Side-chain swaps in a minibinder for a HIT family protein

The target is a HIT family protein from Actinomycetes.

Target sequence: MSETGNEAAHCSICELKATTPDESVVYSDDLWTVMLVLDVPGWFMITANRHSDDWLWGMSEQESSTLGPLIHRVSLAARGEADAERVYLMGFGEKMQHLHFMLLGRSGSTSAELRGPGLLAHAPELADRSEAFRVGARMRARLASVS

Starting binder sequence: SKKKSDVEIIDEFIEEFAEKLKKGEMNEDTLKKLFERFMKKISKKWGVKIDPDSPRFKRMWKLLKKWWKEFKDDPKAQIKAIKRFLLLILLLLD

Co-folded model of the target and the binder:
Amino acid sequence: MSETGNEAAHCSICELKATTPDESVVYSDDLWTVMLVLDVPGWFMITANRHSDDWLWGMSEQESSTLGPLIHRVSLAARGEADAERVYLMGFGEKMQHLHFMLLGRSGSTSAELRGPGLLAHAPELADRSEAFRVGARMRARLASVS
Amino acid sequence: SKKKSDVEIIDEFIEEFAEKLKKGEMNEDTLKKLFERFMKKISKKWGVKIDPDSPRFKRMWKLLKKWWKEFKDDPKAQIKAIKRFLLLILLLLD
Repeated sequence: MSETGNEAAHCSICELKATTPDESVVYSDDLWTVMLVLDVPGWFMITANRHSDDWLWGMSEQESSTLGPLIHRVSLAARGEADAERVYLMGFGEKMQHLHFMLLGRSGSTSAELRGPGLLAHAPELADRSEAFRVGARMRARLASVS
Repeated sequence: SKKKSDVEIIDEFIEEFAEKLKKGEMNEDTLKKLFERFMKKISKKWGVKIDPDSPRFKRMWKLLKKWWKEFKDDPKAQIKAIKRFLLLILLLLD
């Protein structure tokens, strides 16, 4: 009991979720939270609500069966609300094994030299907090209407 | 238990940041030194090379400065924003 609580208390994904303001959350259910990330319009992180240190090997049956549908819903919303010409889905779990996946709506206006697998590292060049929140609000409204 | 978690490393930064704000000692140079120390600790713990003089590091530093300046009139909000920024930086390094 206390050992598992200590592990969660040291998890940076758990801490990030705990410090995320409500207006940065675009979707939440019993298993998943989807939040704005790095102030880049159209960029999101899908995180499991449950803490684990097992990355993909510890994914529950419910997490496994619901993740694909959620990725699909968020991607469709990002195409419509964030001008996402492409969606990049990535997760590494090298240093943080709590289930988390970056879903980056890559807009058509993204400079060609920034595109591709290195896109995440260019967050400082792409950040626009006001626009990220405006897109987030549209995402939240759209994701709430698809019940 | 011998090595600090990422969250503990972040909290060390935040404790010193808050203390220097309280004493009126926070400025751009001090903030940069704190950030370099934080990144050095994370770099060592994660086994990755993150050079403070690299373009990548300079871009992260530029964004931290932007958040620090944006919240300059509300110390409680600034501390929260800086902590969230450091947690988000870990995503860039993972």

All structures here, and the binding outcomes drawn from them, are computed rather than measured.

1. How does S5T/L63Q/K76E affect the bound state of the starting design? Result: It is predicted to be destabilised. Binder Ser5 hydrogen-bonds to target His10, and binder Leu63 rests against target Pro124; their replacements only graze these partners. Binder position 76 makes no lasting contact either way. Losing the hydrogen bond or the nonpolar contact could explain the decline. The start remains the incumbent, the best design so far.

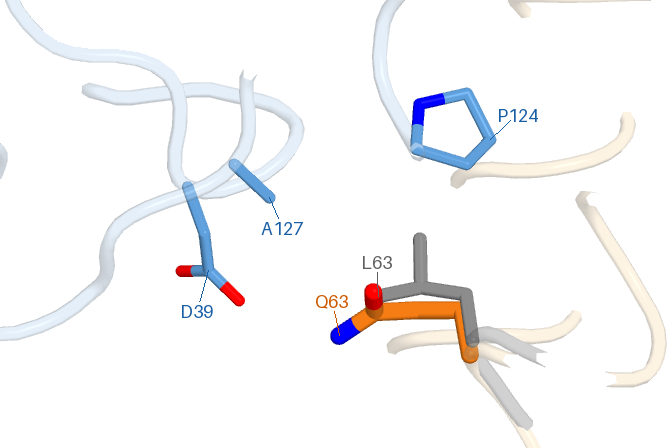
L63Q near target Asp39, Pro124 and Ala127, with the old side chain gray, the new one orange and target residues blue. Dashes in these pictures mark polar contacts in a single prediction; only those that persist from model to model count as bonds in the text.

2. What binding outcome is expected for V7N/E8T relative to the incumbent? Result: Likely impaired. In the binder's first helix, Val7 lies against target His10, Ser12 and Glu15. Asn7 instead hydrogen-bonds to target Ser12 and the backbone of Ala9 and Cys11, while binder Thr8 gives up the His10 contact that Glu8 makes. The new bonds may not repay the lost packing.

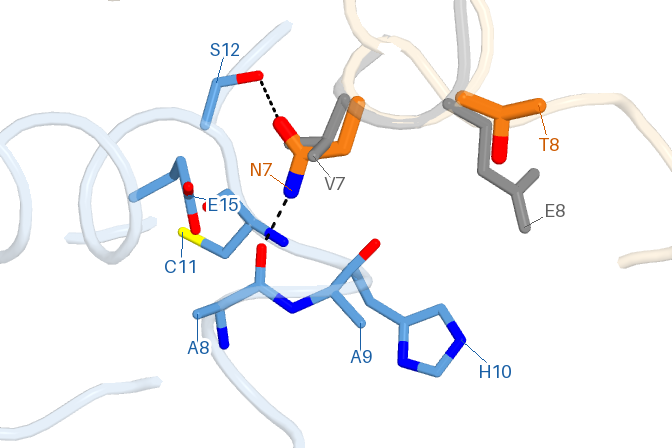
V7N/E8T beside target Ala9, His10, Cys11, Ser12 and Glu15.

3. Is E70D positive, negative or null for predicted affinity? Result: Positive, most likely. Binder position 70, in the third helix, only brushes target Arg129 with either acid, but neighbouring Phe71 now settles against that arginine. The shorter side chain may leave room for the ring and the guanidinium group to meet. E70D is carried forward.

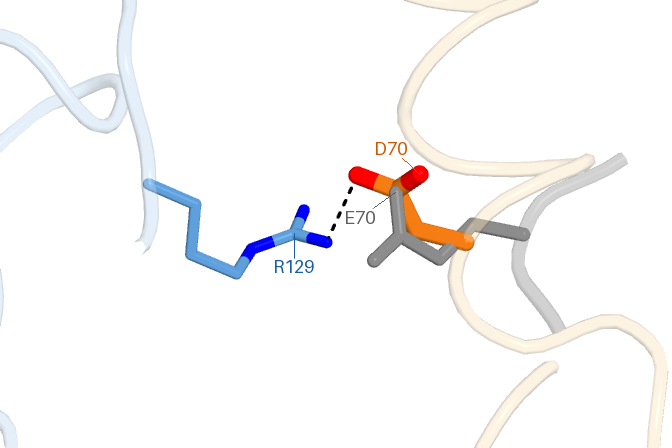
E70D beside target Arg129.

4. Would E8D/R84K/L92H be a gain or a loss for binding? Result: A large predicted loss. In the binder's fourth helix, Lys84 keeps arginine's contact with target Leu16 but misses Pro21. Binder Leu92 sits against target Leu38 and Leu120, whereas His92 meets only Ala121. Binder position 8 stays marginal. A polar ring plausibly suits those leucines poorly, though its share of the damage is not isolated.

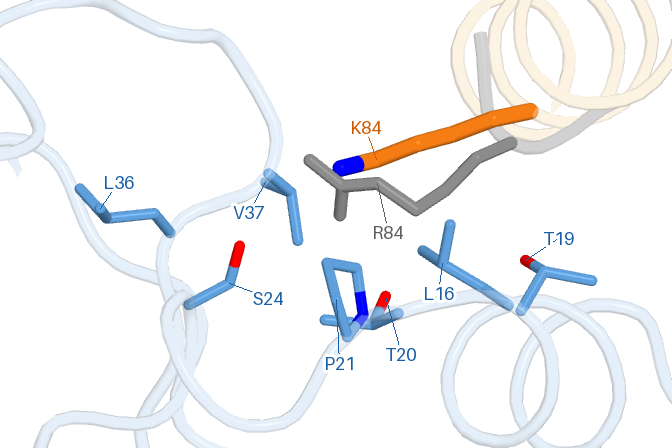
R84K among target Leu16, Thr19, Thr20 and Pro21.

5. How would you characterise the impact of V7R/L91M/D94H on the bound state? Result: It is strongly destabilised in the prediction. The binder's terminal Asp94 hydrogen-bonds to target His100 and the backbone of Glu94 and Lys95; His94 abandons this network and merely skims target Phe92. Binder Arg7 trades packing for bonds to target Glu15 and Ala9. Binder Met91 keeps target Met45 but exchanges Met102 for Ile13 and Met96. The lost aspartate network seems the likeliest cause.

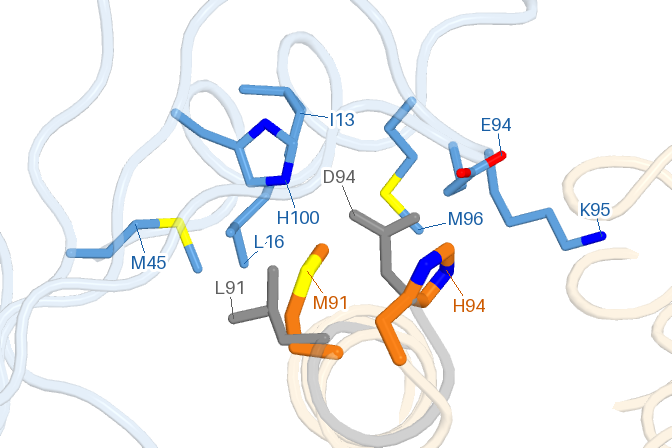
L91M/D94H with target Ile13, Met45, Glu94, Lys95, Met96 and His100.

6. How is R59K/L87R/L88G expected to bind relative to the incumbent? Result: Likely less well. Binder Leu88 covers target Leu16, Val37 and Leu38, and glycine has no side chain to do so. Binder Lys59 lacks arginine's salt bridge to target Glu125. Binder Arg87 gains a salt bridge to target Glu15 and a hydrogen bond to Thr19, apparently too little to compensate.

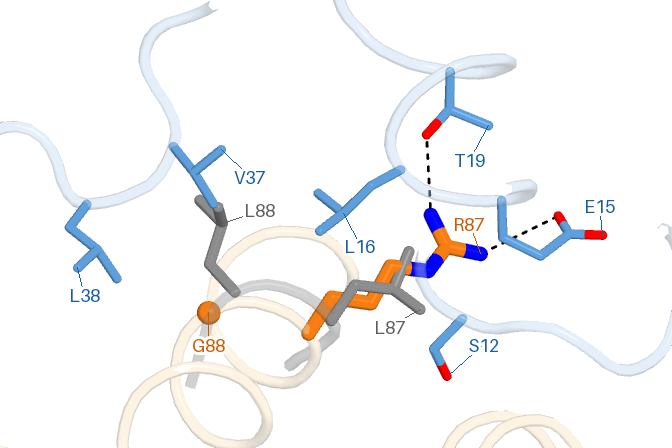
L87R/L88G facing target Glu15, Leu16, Thr19, Val37 and Leu38.

7. Does L88Q rate as positive, negative or null for computed affinity? Result: Negative, most likely. Binder Gln88 hydrogen-bonds to the backbone of target Val37 and still touches Leu38, but loses leucine's contact with Leu16. Binder Trp67 also parts from target Asp39. In these surroundings, the polar bond seems not to cover the cost.

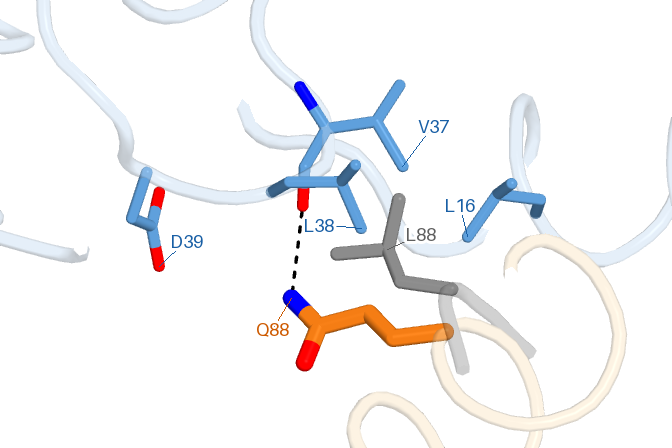
L88Q beside target Leu16, Val37, Leu38 and Asp39.

8. Would binding gain or lose from M60A/L63Y/D70Y? Result: A modelled loss. Binder Tyr63 keeps the contact with target Pro124 and bonds to the Leu38 backbone, while binder Tyr70 leans on target Arg129. However, binder Ala60 loses a faint touch on Pro124, Arg59 slips off that proline, and Trp67 loses its bond to target Asp39. The bulky rings may displace their neighbours, though the contacts give no clear explanation.

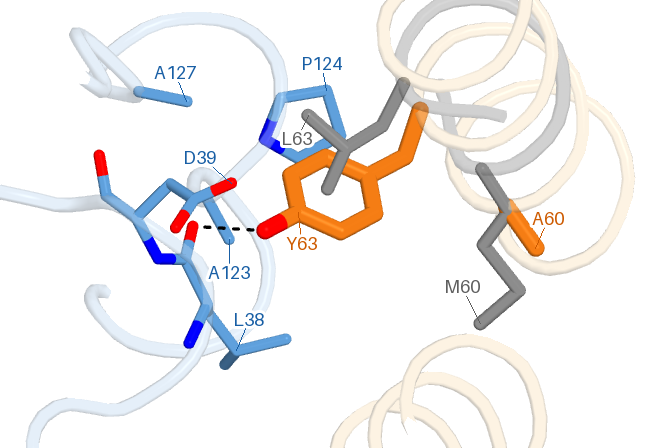
L63Y/M60A near target Leu38, Asp39 and Pro124.

9. What does V7M/W67E/L92S do to the bound state? Result: It is predicted to be destabilised. Binder Met7 keeps valine's partners. Binder Glu67 forms a salt bridge with target Arg129, but puts negative charge beside Asp39, to which tryptophan donates a hydrogen bond. Binder Ser92 reaches target Leu38 but not Leu120. Repulsion and reduced nonpolar contact are both plausible costs.

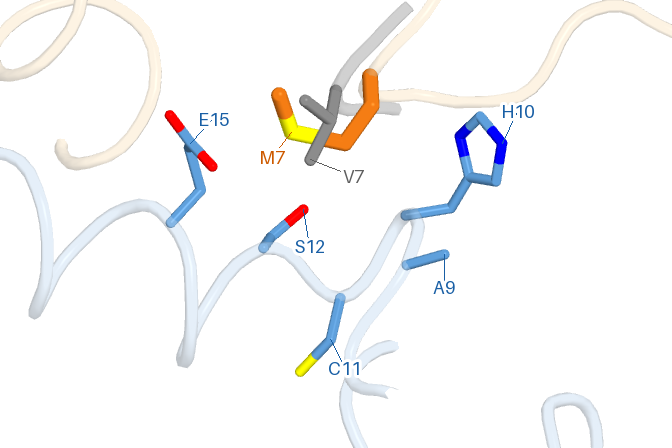
V7M alongside target His10, Ser12 and Glu15.

10. What is the expected binding outcome of S5T/L88Q against the incumbent? Result: Likely impaired. Binder Thr5 touches target His10 without serine's hydrogen bond. Binder Gln88 again bonds to the backbone of target Val37 and leaves Leu16. Since L88Q alone falls behind the same incumbent, it may be enough to account for this result.

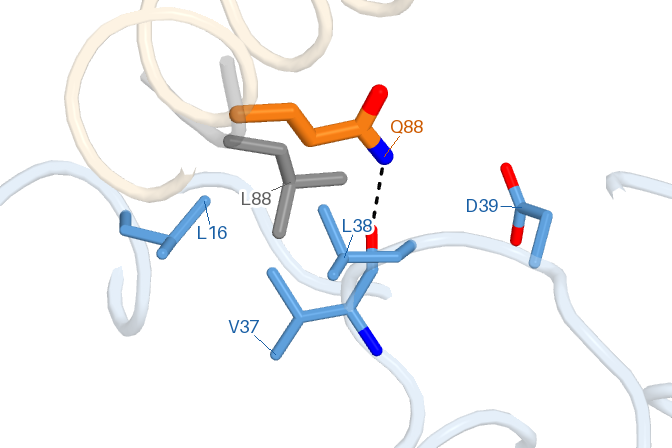
L88Q with target Leu16, Val37, Leu38 and Asp39.

11. Is S5G/R59F/L90M positive, negative or null for modelled affinity? Result: Strongly negative, most likely. Binder Gly5 lets go of target His10 entirely. Binder Phe59 lies against target Ala121 and Pro124 but forfeits arginine's bonds to Glu125 and the Ala121 backbone. Binder Met90 meets target Met96 as leucine does. Either the released His10 or the aromatic ring could be responsible; this design cannot separate them.

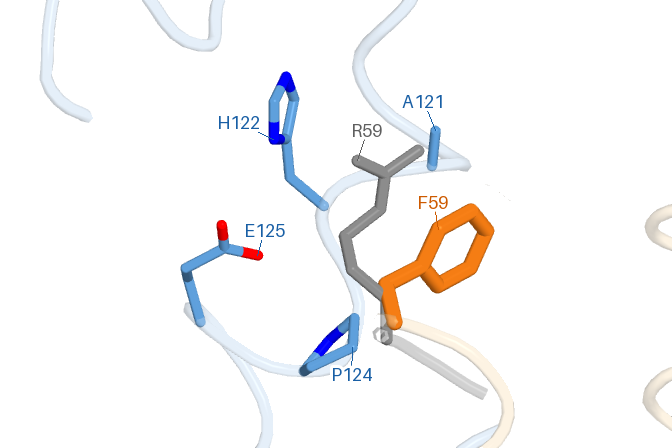
R59F near target Ala121, His122, Pro124 and Glu125.

12. Would K62L/R84P/L88Q be a gain or a loss for binding? Result: A predicted gain. Binder Leu62 reaches target Pro124, where lysine has no stable contact, and binder Pro84 meets target Thr19 instead of Leu16 and Pro21. Binder Gln88 now retains all of leucine's partners, target Leu16, Val37 and Leu38, and adds a bond to the Leu38 backbone. Proline one turn away may reseat the glutamine, which would fit its earlier losses, but no swap can take sole credit. All three are carried forward.

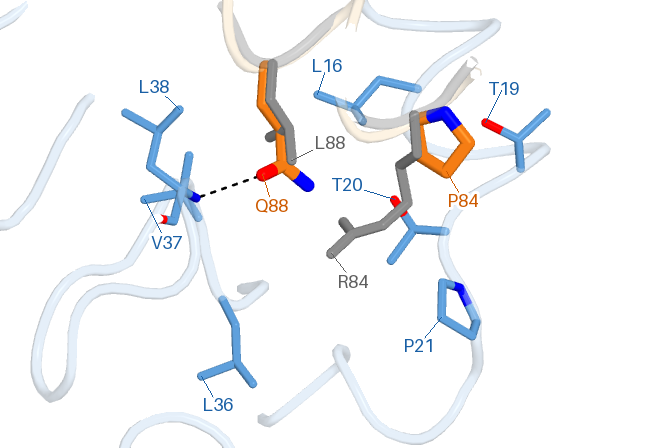
L88Q/R84P among target Leu16, Thr19, Pro21, Val37 and Leu38.

13. How would you describe the effect of F71V/L87F on the bound state? Result: It is essentially unaltered in the prediction. Binder Val71 still touches target Arg129, and binder Phe87 covers target Ser12, Glu15 and Leu16 just as leucine does. Both sites appear to tolerate a different nonpolar size, unless opposing effects cancel. The incumbent stays.

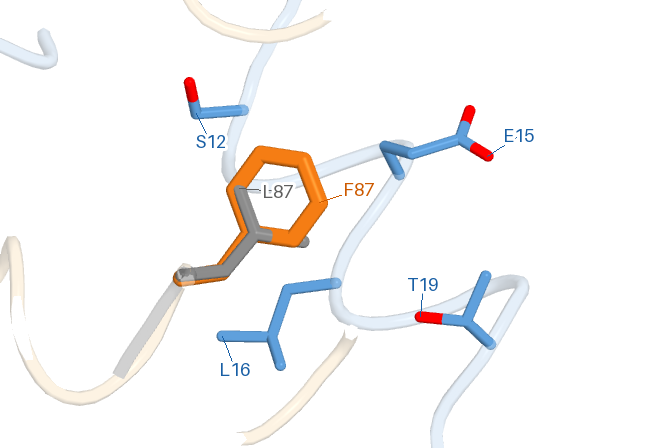
L87F facing target Ser12, Glu15, Leu16 and Thr19.

14. How is S5T expected to compare with the incumbent in binding? Result: Likely comparable. Binder Thr5 stays against target His10 but lacks serine's hydrogen bond. That bond therefore seems dispensable here, which hints that the accompanying swaps cause the declines in designs 1 and 10. Ser5 is retained.

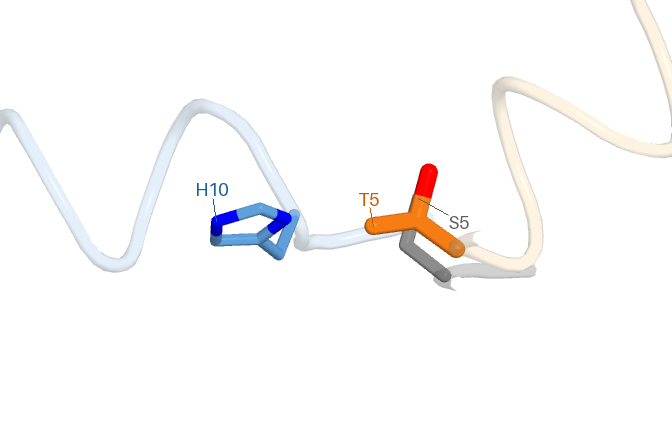
S5T beside target His10.

15. Would you rate R59I/F71V positive, negative or null for predicted affinity? Result: Positive, most likely. In the incumbent, binder Arg59 bonds to target His122 and Glu125; Ile59 instead nestles against Ala121 and Pro124. Binder Val71 keeps the contact with target Arg129. F71V also appears in the neutral design 13, which points tentatively to isoleucine. Phenylalanine reaches the same nonpolar patch in the much poorer design 11, so shape or accompanying swaps probably matter. Both swaps are carried forward.

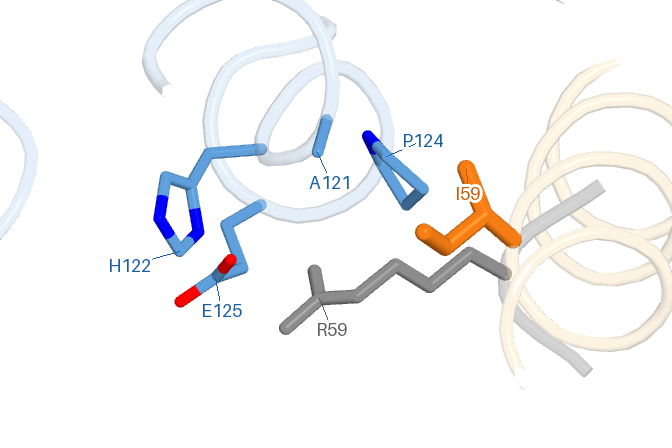
R59I near target Ala121, His122, Pro124 and Glu125.

16. Is I10V/V48L/A77E a gain or a loss for binding? Result: A computed gain. Binder positions 10 and 48 give up only glancing contacts with target Ser12 and Lys95, respectively. Binder Glu77, in the fourth helix, forms a salt bridge with target Arg129 where alanine has no partner. That pairing is the likeliest benefit, despite the like charge of target Glu23 nearby. This design becomes the incumbent.

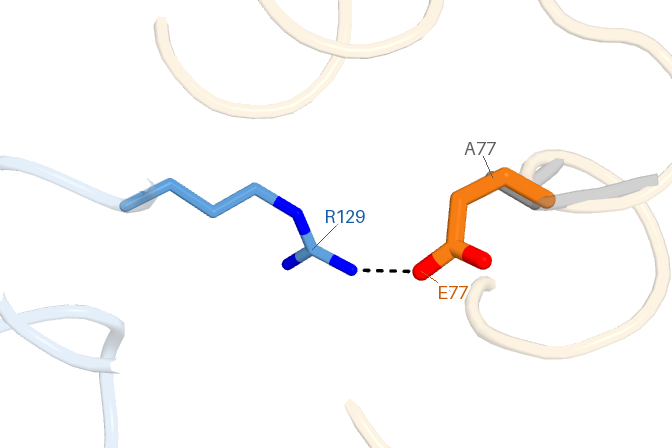
A77E beside target Arg129.

17. What is the impact of P84M/L92F/D94Q on the bound state? Result: It is predicted to be strongly destabilised. Binder Asp94 hydrogen-bonds along the target backbone from Gly93 to Met96. Gln94 keeps the bonds to target Lys95, Met96 and His100 but loses Gly93 and Glu94. Binder Phe92 trades target Leu38 for Ala121, and binder Met84 shifts from target Thr19 to Thr20. A neutral amide probably suits the backbone NH groups less well than a carboxylate, though the other swaps may contribute.

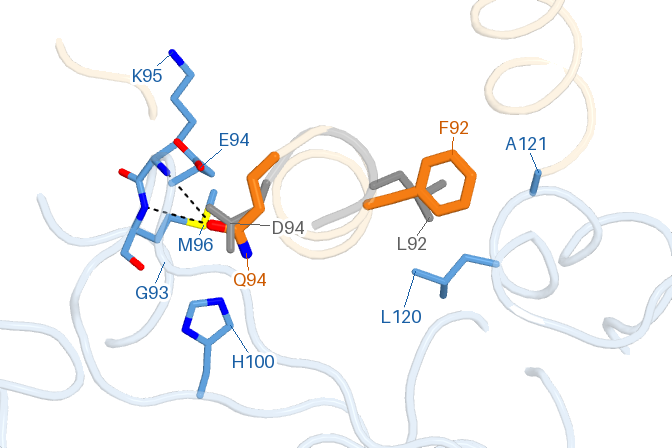
D94Q/L92F with target Gly93 to Met96, His100, Leu120 and Ala121.

18. What binding outcome is expected for K66R/Q88F relative to the incumbent? Result: Likely much impaired. Binder Phe88 extends to target Met35 and Met45 but cannot make glutamine's bond to the Leu38 backbone. Binder Arg66 keeps lysine's bond to the backbone of target Pro124 and loses Ala127. The extra nonpolar contact apparently fails to replace these bonds, or the ring may crowd the site.

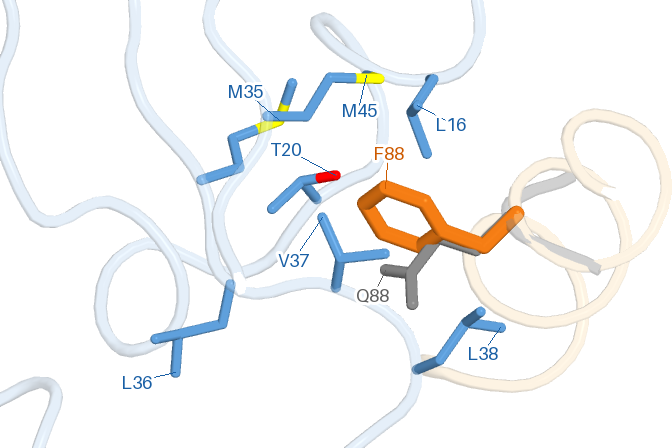
Q88F among target Leu16, Met35, Val37, Leu38 and Met45.

The best overall is design 16, predicted to bind far better than the start, with a confidently modelled interface. It carries I10V/V48L/R59I/K62L/E70D/F71V/A77E/R84P/L88Q.

Final sequence: SKKKSDVEIVDEFIEEFAEKLKKGEMNEDTLKKLFERFMKKISKKWGLKIDPDSPRFKIMWLLLKKWWKDVKDDPKEQIKAIKPFLLQILLLLD

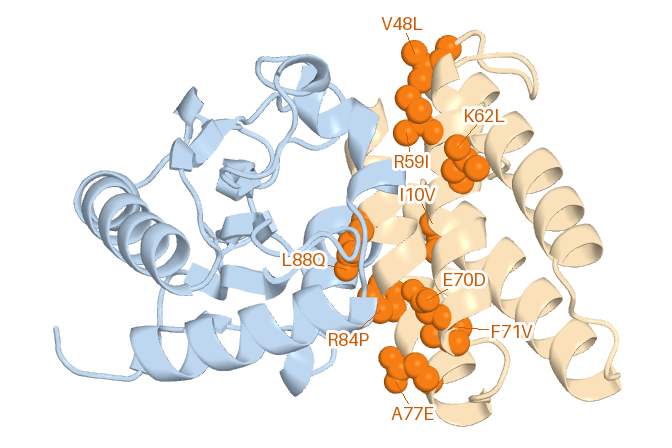
The whole final complex, with the target pale blue, the binder pale orange and side chains that differ from the start as orange spheres.

The predictions favour a binder ending in Asp94, whose carboxylate engages target His100 and the Gly93 to Met96 backbone. Both designs that replace it fare far worse, although each has other swaps. Along the fourth helix, they favour nonpolar side chains: binder Leu87 against target Leu16, Leu91 against target Met45 and Met102, and Leu92 against target Leu38 and Leu120. Binder position 88 should cover target Leu16 and Val37, using leucine or, in the company of Pro84 and Leu62, glutamine.

On the third helix, the favoured arrangement puts aliphatic binder residues 59, 62 and 63 around target Pro124, with binder Lys66 bonding to the nearby backbone. Target Arg129 is met by binder Asp70, Val71 and Glu77, and target His10 by binder Val7 and a serine or threonine at position 5.

The predictions argue against glycine or phenylalanine at binder position 88, polar residues at 92, glycine at 5, and an acid at 67 beside target Asp39, though each warning comes from combined swaps. They also discourage adding a hydrogen bond at the expense of existing nonpolar packing.